# Reading a nanobody's interface with MgtE

The target is a protein containing the intracellular domain of the magnesium transporter MgtE, and the sequence shown may be only part of it.

Target sequence: MSGRYGNGSDPLAAISTSPEVLATLRLHLRTIEQSADTLQVHLASERAQGFVEALEVLKVLKPAELESLYLIMDDAAQARVTALLL

Starting nanobody, the binder: QVQLVESGGGLVQAGDSLRLSCAASGRTSSIKTTAWFRQAPGKEREFVAAILLSDGSTYYADSVRGRFTISKDNAKNTVNLRMNSLKSEDTAIYYCAARFSRLPSGIAEPDSYAYWGQGTQVTVSS

The two are predicted to dock like this:
């Protein structure tokens, strides 16, 4: 499970936004990480991406931060799928 | 994460055609948009064309509309730029870029792209 360690490595640390947006991003990330099967991973990943797309349309974050968020959510989804295939 | 490699550049005469290819490797299923940018000596990097990989929608800079065609080859994980009717003004290093956003917002902005190739030189002699 490389890249998904929680200690000392907060993937959202570089994102500067309101506490409410950060909390919502963390909820999406946890939901992906806790999915019980690959269908749930896909559904949670799509919901997370939809939230990031809303941030993009509303110009809440810089383009580089938005690309980082898309990557973070995709990484979490791929890591969870890998874990479920064990 | 994603690696992009451009090919197909070279020296051609004005009026000639060239076909550039951008080969993606790594997490290619995560790429939603691929674009071409170019940079001539002493100039800023400028948008050339982009394709949204989900629906095939294409976008072009006014300077290349009607002459250049961007397309995707899903079997090869490549995005191609066919450049017809080349002019000396098209001389530049051409860069392939990729992003995970599927929104058209910011599609012409270099800062919206997380992944870049090393570039391929296109030189058009008069």
């Amino acid at each position: 499970m490389s890249g998904r360690y929680g200690n000392g490595s907060d993937p959202l640390a570089a994102i500067s936004t309101s506490p409410e947006v950060l909390a919502t991003l963390r909820l999406h990330l946890r939901t992906i990480e806790q999915s019980a099967d690959t269908l749930q991973v896909h559904l949670a990943s799509e919901r997370a991406q939809g939230f990031v797309e809303a941030l993009e349309v509303l110009k809440v974050l810089k383009p580089a931060e938005l690309e980082s968020l898309y990557l973070i959510m995709d990484d979490a989804a791929q890591a969870r799928v890998t874990a479920l295939l064990l | 994460q994603v690696q992009l490699v451009e090919s197909g550049g070279g020296l051609v005469q004005a009026g000639d055609s060239l076909r550039l290819s951008c080969a993606a490797s790594g997490r290619t299923s995560s790429i939603k948009t691929t674009a071409w940018f170019r940079q001539a000596p002493g100039k800023e990097r400028e948008f050339v064309a982009a394709i949204l990989l989900s629906d095939g929608s294409t976008y072009y800079a006014d300077s290349v509309r009607g002459r250049f065609t961007i397309s995707k080859d899903n079997a090869k994980n490549t995005v191609n730029l066919r450049m017809n009717s080349l002019k000396s003004e098209d001389t530049a290093i051409y860069y392939c870029a990729a992003r995970f956003s599927r929104l058209p917002s910011g599609i012409a902005e270099p800062d919206s792209y997380a992944y870049w190739g090393q570039g391929t030189q296109v030189t058009v002699s008069s």

The target's site is helical and strongly acidic. It includes Glu46, Glu53, Glu56, Glu67, Asp74 and Asp75, alongside Tyr70, Leu71 and Gln78. The binder meets it with two loops, CDR1 and CDR3. Numbering runs sequentially along each chain and follows no antibody scheme.

All structures and binding outcomes here are a computer model's predictions, not measurements. Each round makes its swaps on the running best, initially the starting nanobody.

## L103K and Y115T

In the binder's CDR3, Leu103 packs against the target's Glu53 and Glu56, while Tyr115 grazes the target's Leu71. True or false: L103K with Y115T strengthens predicted binding?

False; binding is predicted to weaken, and no reliable pose emerges. Lysine complements the glutamates' charge, but may fit their nonpolar stems less well than leucine. The smaller threonine could also contribute.

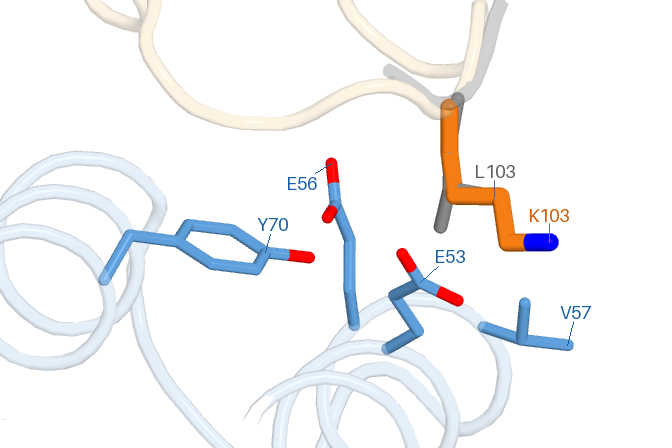
L103K, laid onto the earlier pose near Glu53 and Glu56, with the old side chain gray, the new one orange and target residues blue. Only one of the repeated predictions is pictured each time, with dashes for its possible hydrogen bonds; the text follows the consensus of the predictions, so the two can differ.

## S101P and L103Q

The binder's Ser101, in CDR3, hydrogen-bonds to the target's Glu56, bonds to Glu67 through its backbone and rests on Tyr70. Leu103 lies against Glu53 and Glu56. Does S101P with L103Q strengthen the binder's hold?

No, predicted binding gets much weaker, and the model cannot place the binder with confidence. Proline restricts the backbone and lacks an amide hydrogen, while glutamine makes a nonpolar contact polar. Either could be responsible.

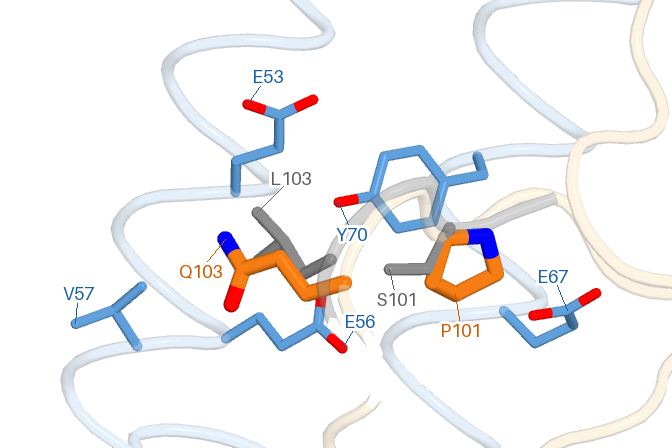
S101P and L103Q, with the target's Glu53, Glu56, Glu67 and Tyr70.

## R102W

Arg102 in the binder's CDR3 forms salt bridges with the target's Glu46 and Glu53 and packs on Glu53. If R102W went in, would the complex be more or less stable?

Far less stable, the model predicts, with no dependable pose. A bulky, neutral tryptophan cannot pair with two carboxylates, so the lost charge is a likely cause.

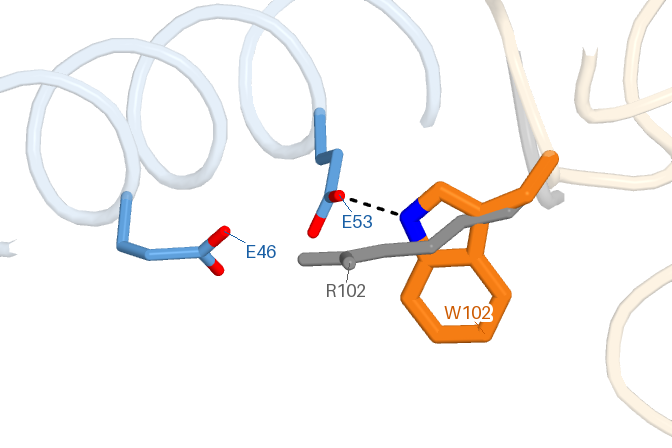
R102W beside the target's Glu46 and Glu53.

## T33A and A108G

Neither the binder's Thr33, in CDR1, nor its Ala108, in CDR3, touches the target steadily. Is the variant with T33A and A108G a stronger or weaker binder than the running best?

Neither; its predicted binding is about on par. Both positions stay out of steady contact, which probably explains the tolerance, although the binder's Arg27 stops packing on the target's Asp75. The swaps are not kept.

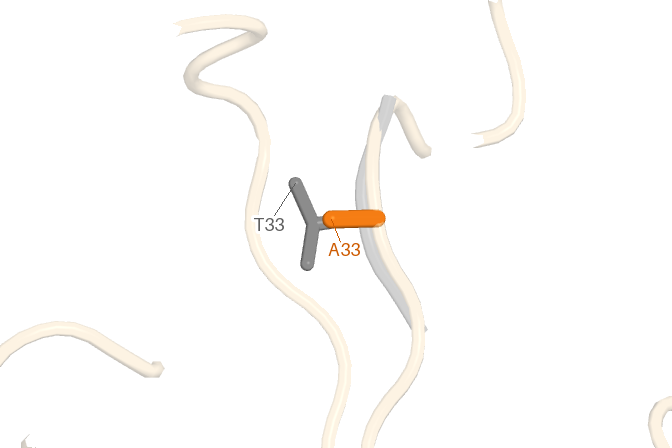
T33A, with no target residue close enough to draw.

## R27N and S105G

The binder's Arg27, in CDR1, packs on the target's Asp74 and Asp75, hydrogen-bonds to the Asp74 backbone and forms a salt bridge with Asp75. Ser105 in CDR3 just brushes Glu56. How would you rate R27N with S105G?

Neutral, most likely, for predicted binding. Asn27 hydrogen-bonds to the target's Asp74 and Gln78, perhaps making up for the lost salt bridge, and Gly105 still brushes Glu56. The running best stands.

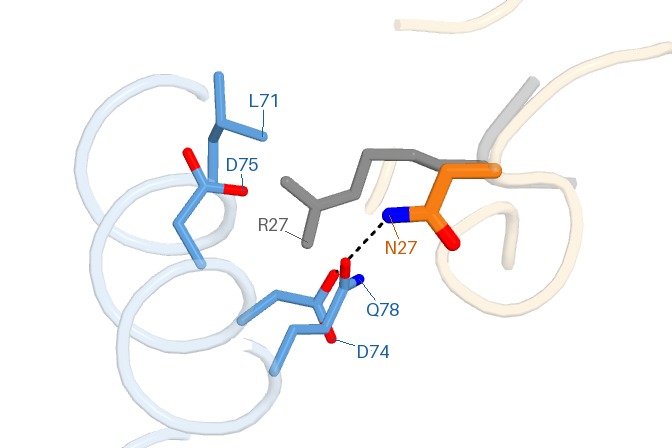
R27N near the target's Asp74, Asp75 and Gln78.

## R99P and F100L

In the binder's CDR3, Arg99 forms salt bridges with the target's Glu56 and Glu67. Phe100 packs on Tyr70 and Leu71 and bonds to Glu67 through its backbone. Which binds more tightly, the variant with R99P and F100L or the running best?

The running best, by a wide predicted margin. The variant has no trustworthy pose. Proline may distort the backbone beside the Glu67 hydrogen bond, but its effect cannot be separated from leucine's.

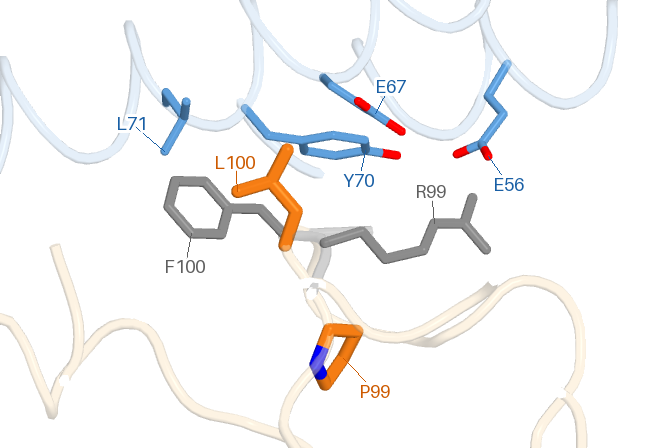
R99P and F100L, with the target's Glu56, Glu67, Tyr70 and Leu71.

## S101E and L103N

The binder's Ser101 touches the target's Glu56, Glu67 and Tyr70, and Leu103 sits against Glu53 and Glu56. True or false: S101E with L103N tightens binding?

False; predicted binding falls sharply and the pose is uncertain. Glutamate plausibly brings crowding and repulsion to an acidic patch, while asparagine gives up leucine's nonpolar surface.

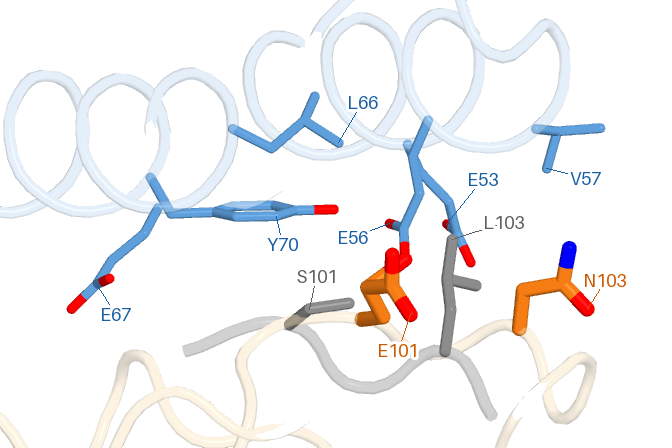
S101E and L103N near the target's Glu53, Glu56, Glu67 and Tyr70.

## D111A

Asp111 in the binder's CDR3 makes only glancing contact with the target's Pro63 and Ala64. Does D111A strengthen the hold on the target?

No, predicted binding stays roughly where it is, and the swap is set aside. Ala111 still skims Pro63. This position seems too peripheral for removing its negative charge to matter.

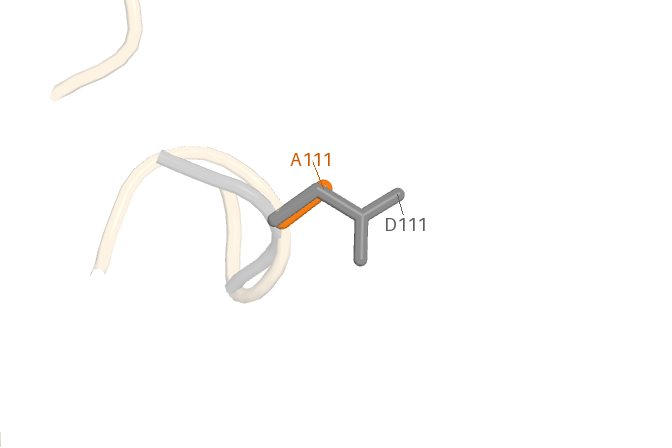
D111A, with the old binder laid onto the new pose and no target residue near enough to draw.

## S30Y and R99N

The binder's Ser30, in CDR1, hydrogen-bonds to the target's Asp74, while Arg99 pairs with Glu56 and Glu67. With S30Y and R99N, would the complex be more or less stable?

Much less stable in the prediction, which settles on no convincing pose. A rigid tyrosine ring may fit poorly beside Asp74, and asparagine removes a positive charge near two glutamates. Their shares of the loss are unknown.

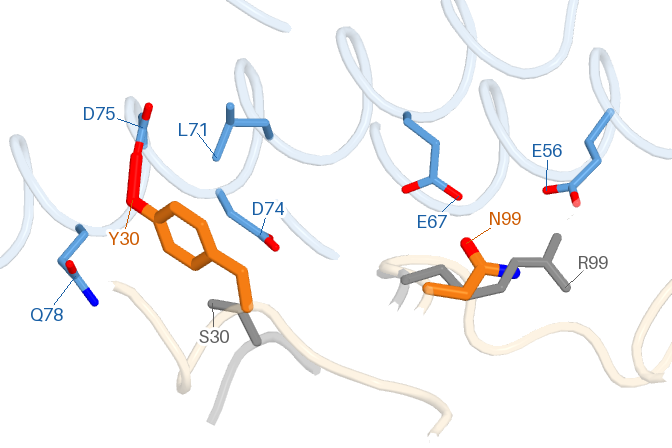
S30Y and R99N, with the target's Glu56, Glu67, Asp74 and Asp75.

## R99K and Y115W

The binder's Arg99 bridges the target's Glu56 and Glu67, and Tyr115 lightly touches Leu71. Is the variant with R99K and Y115W stronger or weaker than the running best?

Neither, according to the model, so it is not adopted. Neither new residue holds a steady target contact. The Arg99 salt bridges therefore look dispensable, at least when lysine preserves the charge.

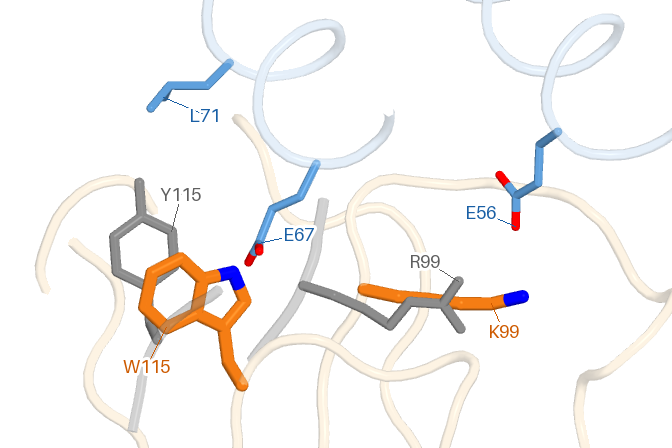
R99K and Y115W near the target's Glu56, Glu67 and Leu71.

## S101G

The binder's Ser101 hydrogen-bonds to the target's Glu56 and packs on Tyr70, while its backbone bonds to Glu67. How would you rate S101G?

Highly beneficial, by prediction, and it becomes the running best. Gly101 keeps only the backbone bond to Glu67. Elsewhere, the binder's Arg99 gains packing on Glu67, Phe100 on Asp74 and Ser105 on Glu56. Arg99 loses its Glu56 salt bridge, and Arg27 its packing on Asp75.

Glycine's small size and backbone freedom may let the loop settle more snugly. That would fit the losses with proline and glutamate here, although both came with a second swap.

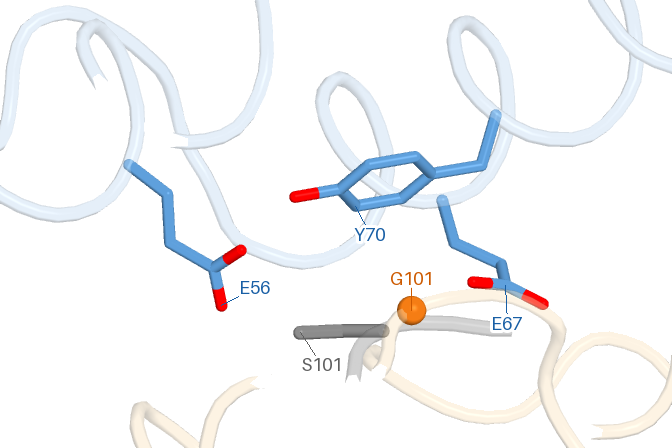
S101G, with the target's Glu56, Glu67 and Tyr70.

## S30R and F100S

The binder's Ser30 hydrogen-bonds to the target's Asp74. Phe100 now packs on Tyr70, Leu71 and Asp74, with its backbone bonded to Glu67. Which binds more tightly, the variant with S30R and F100S or the running best?

The variant is predicted to, and both swaps carry forward. Arg30 forms salt bridges with the target's Asp74 and Asp75, packs on Leu71 and Asp74, and hydrogen-bonds to the Leu71 backbone. Ser100 retains only the backbone bond to Glu67. The binder also loses Arg99's packing on Glu67 and Ala114's on Leu71.

A long, positive side chain suits the paired aspartates, and removing the ring may give it room, but neither swap is tested alone.

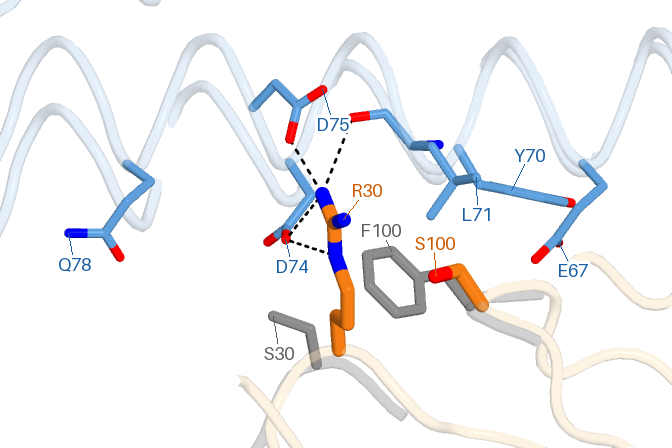
S30R and F100S near the target's Glu67, Tyr70, Leu71, Asp74 and Asp75.

## S54G and Y115F

The binder's Ser54, in CDR2, has no steady target contact, while Tyr115 now packs on the target's Leu71. True or false: S54G with Y115F strengthens binding?

True, predicted binding improves, and this is the new running best. Phe115 keeps the Leu71 contact, Ser100 gains one, and Gly54 remains out of steady contact. A ring without a hydroxyl may suit leucine better, though an indirect effect of glycine is also possible.

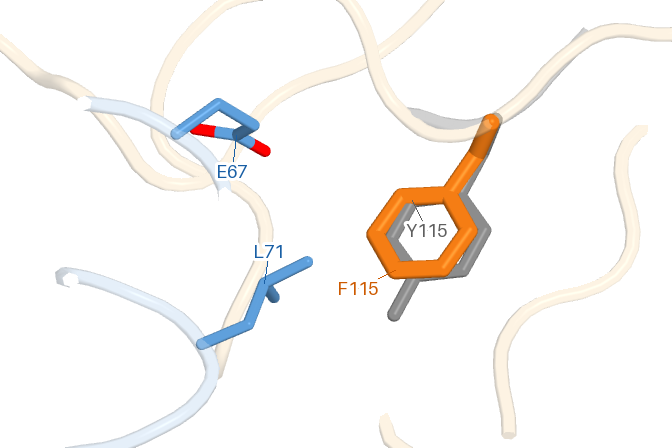
Y115F beside the target's Glu67 and Leu71.

## R102Y

The binder's Arg102 still forms salt bridges with the target's Glu46 and Glu53 and lies against Glu53. Does R102Y strengthen the binder's hold?

No, predicted binding gets weaker, and arginine stays. Tyr102 packs on Glu53 and Glu56, and both it and Leu103 make backbone hydrogen bonds to Glu56. The binder's Arg99 gains packing on Glu67, and Ser100 on Tyr70.

However, both salt bridges at 102 vanish, along with Arg27's bridge to Asp75 and Arg30's contacts with Leu71. The new contacts apparently cannot repay those losses.

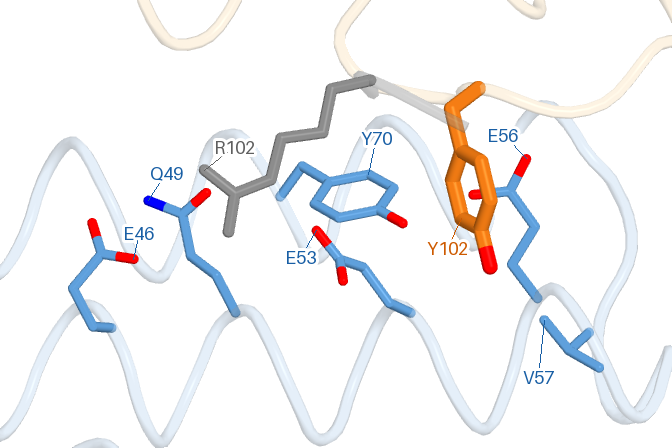
R102Y, with the target's Glu46, Glu53 and Glu56.

## R99L and R102E

The binder's Arg99 now only grazes the target's Glu67, while Arg102 pairs with Glu46 and Glu53. With R99L and R102E, would the complex be more or less stable?

Far less stable, as modelled, with no reliable pose. Glutamate at 102 would face two like charges, making repulsion a likely cause, though losing Arg99 may contribute.

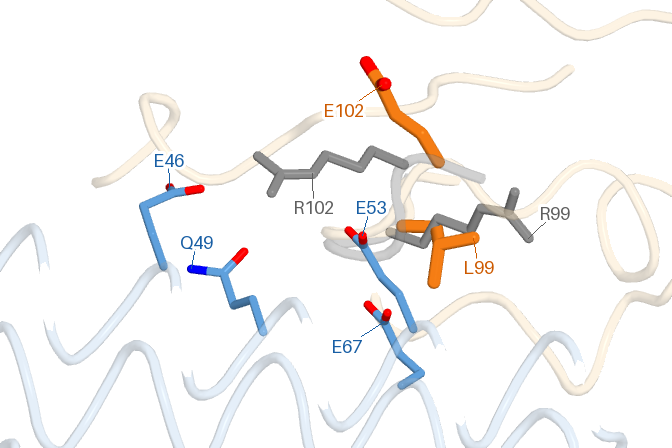
R99L and R102E, laid onto the earlier pose near the target's Glu46, Glu53 and Glu67.

## L103F

The binder's Leu103 packs against both Glu53 and Glu56 of the target. Is the L103F variant stronger or weaker than the running best?

Much weaker, the model predicts. Phe103 keeps the Glu53 contact but loses Glu56. Being nonpolar is apparently not enough, and leucine's branched shape may fit where a flat ring does not.

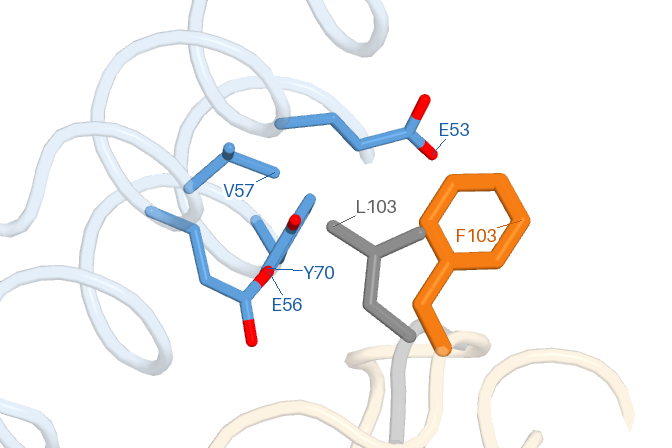
L103F near the target's Glu53, Glu56, Val57 and Tyr70.

## What this target wants from a binder

The best design carries S30R, S54G, F100S, S101G and Y115F. It has a confidently modelled interface and is predicted to bind far better than the starting nanobody.

Final sequence: QVQLVESGGGLVQAGDSLRLSCAASGRTSRIKTTAWFRQAPGKEREFVAAILLGDGSTYYADSVRGRFTISKDNAKNTVNLRMNSLKSEDTAIYYCAARSGRLPSGIAEPDSYAFWGQGTQVTVSS

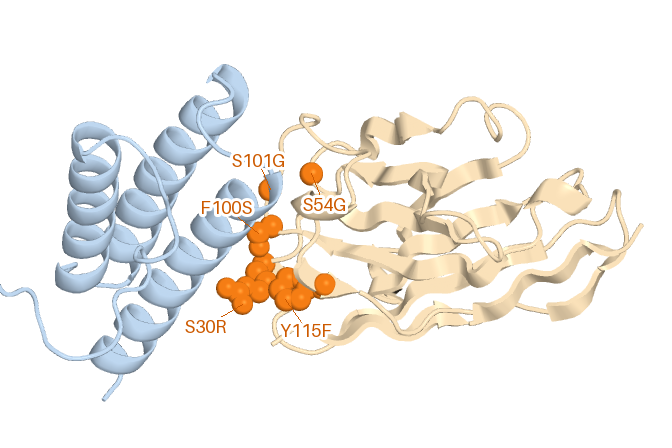
The final complex, with the target pale blue, the binder pale orange and the changed side chains as orange spheres.

The predictions favor positive charge at both ends of the site. The binder's Arg102 pairs with the target's Glu46 and Glu53, while Arg30 and Arg27 meet Asp74 and Asp75. Position 27 appears more forgiving, having accepted asparagine in an earlier design.

Between those ends, they favor small residues. The binder's Ser100 and Gly101 hold the target's Glu67 through their backbones, and glycine at 101 is the one gain traced to a single swap. Close packing completes the interface, with the binder's Leu103 on Glu53 and Glu56, Ser105 on Glu56, Ala114 on Glu67 and Phe115 on Leu71.

The predictions argue against aromatic or acidic residues at binder position 102 and against replacing Leu103, since every variant that does so fares worse. On evidence from paired swaps only, they also discourage proline at 99 or 101 and glutamate at 101.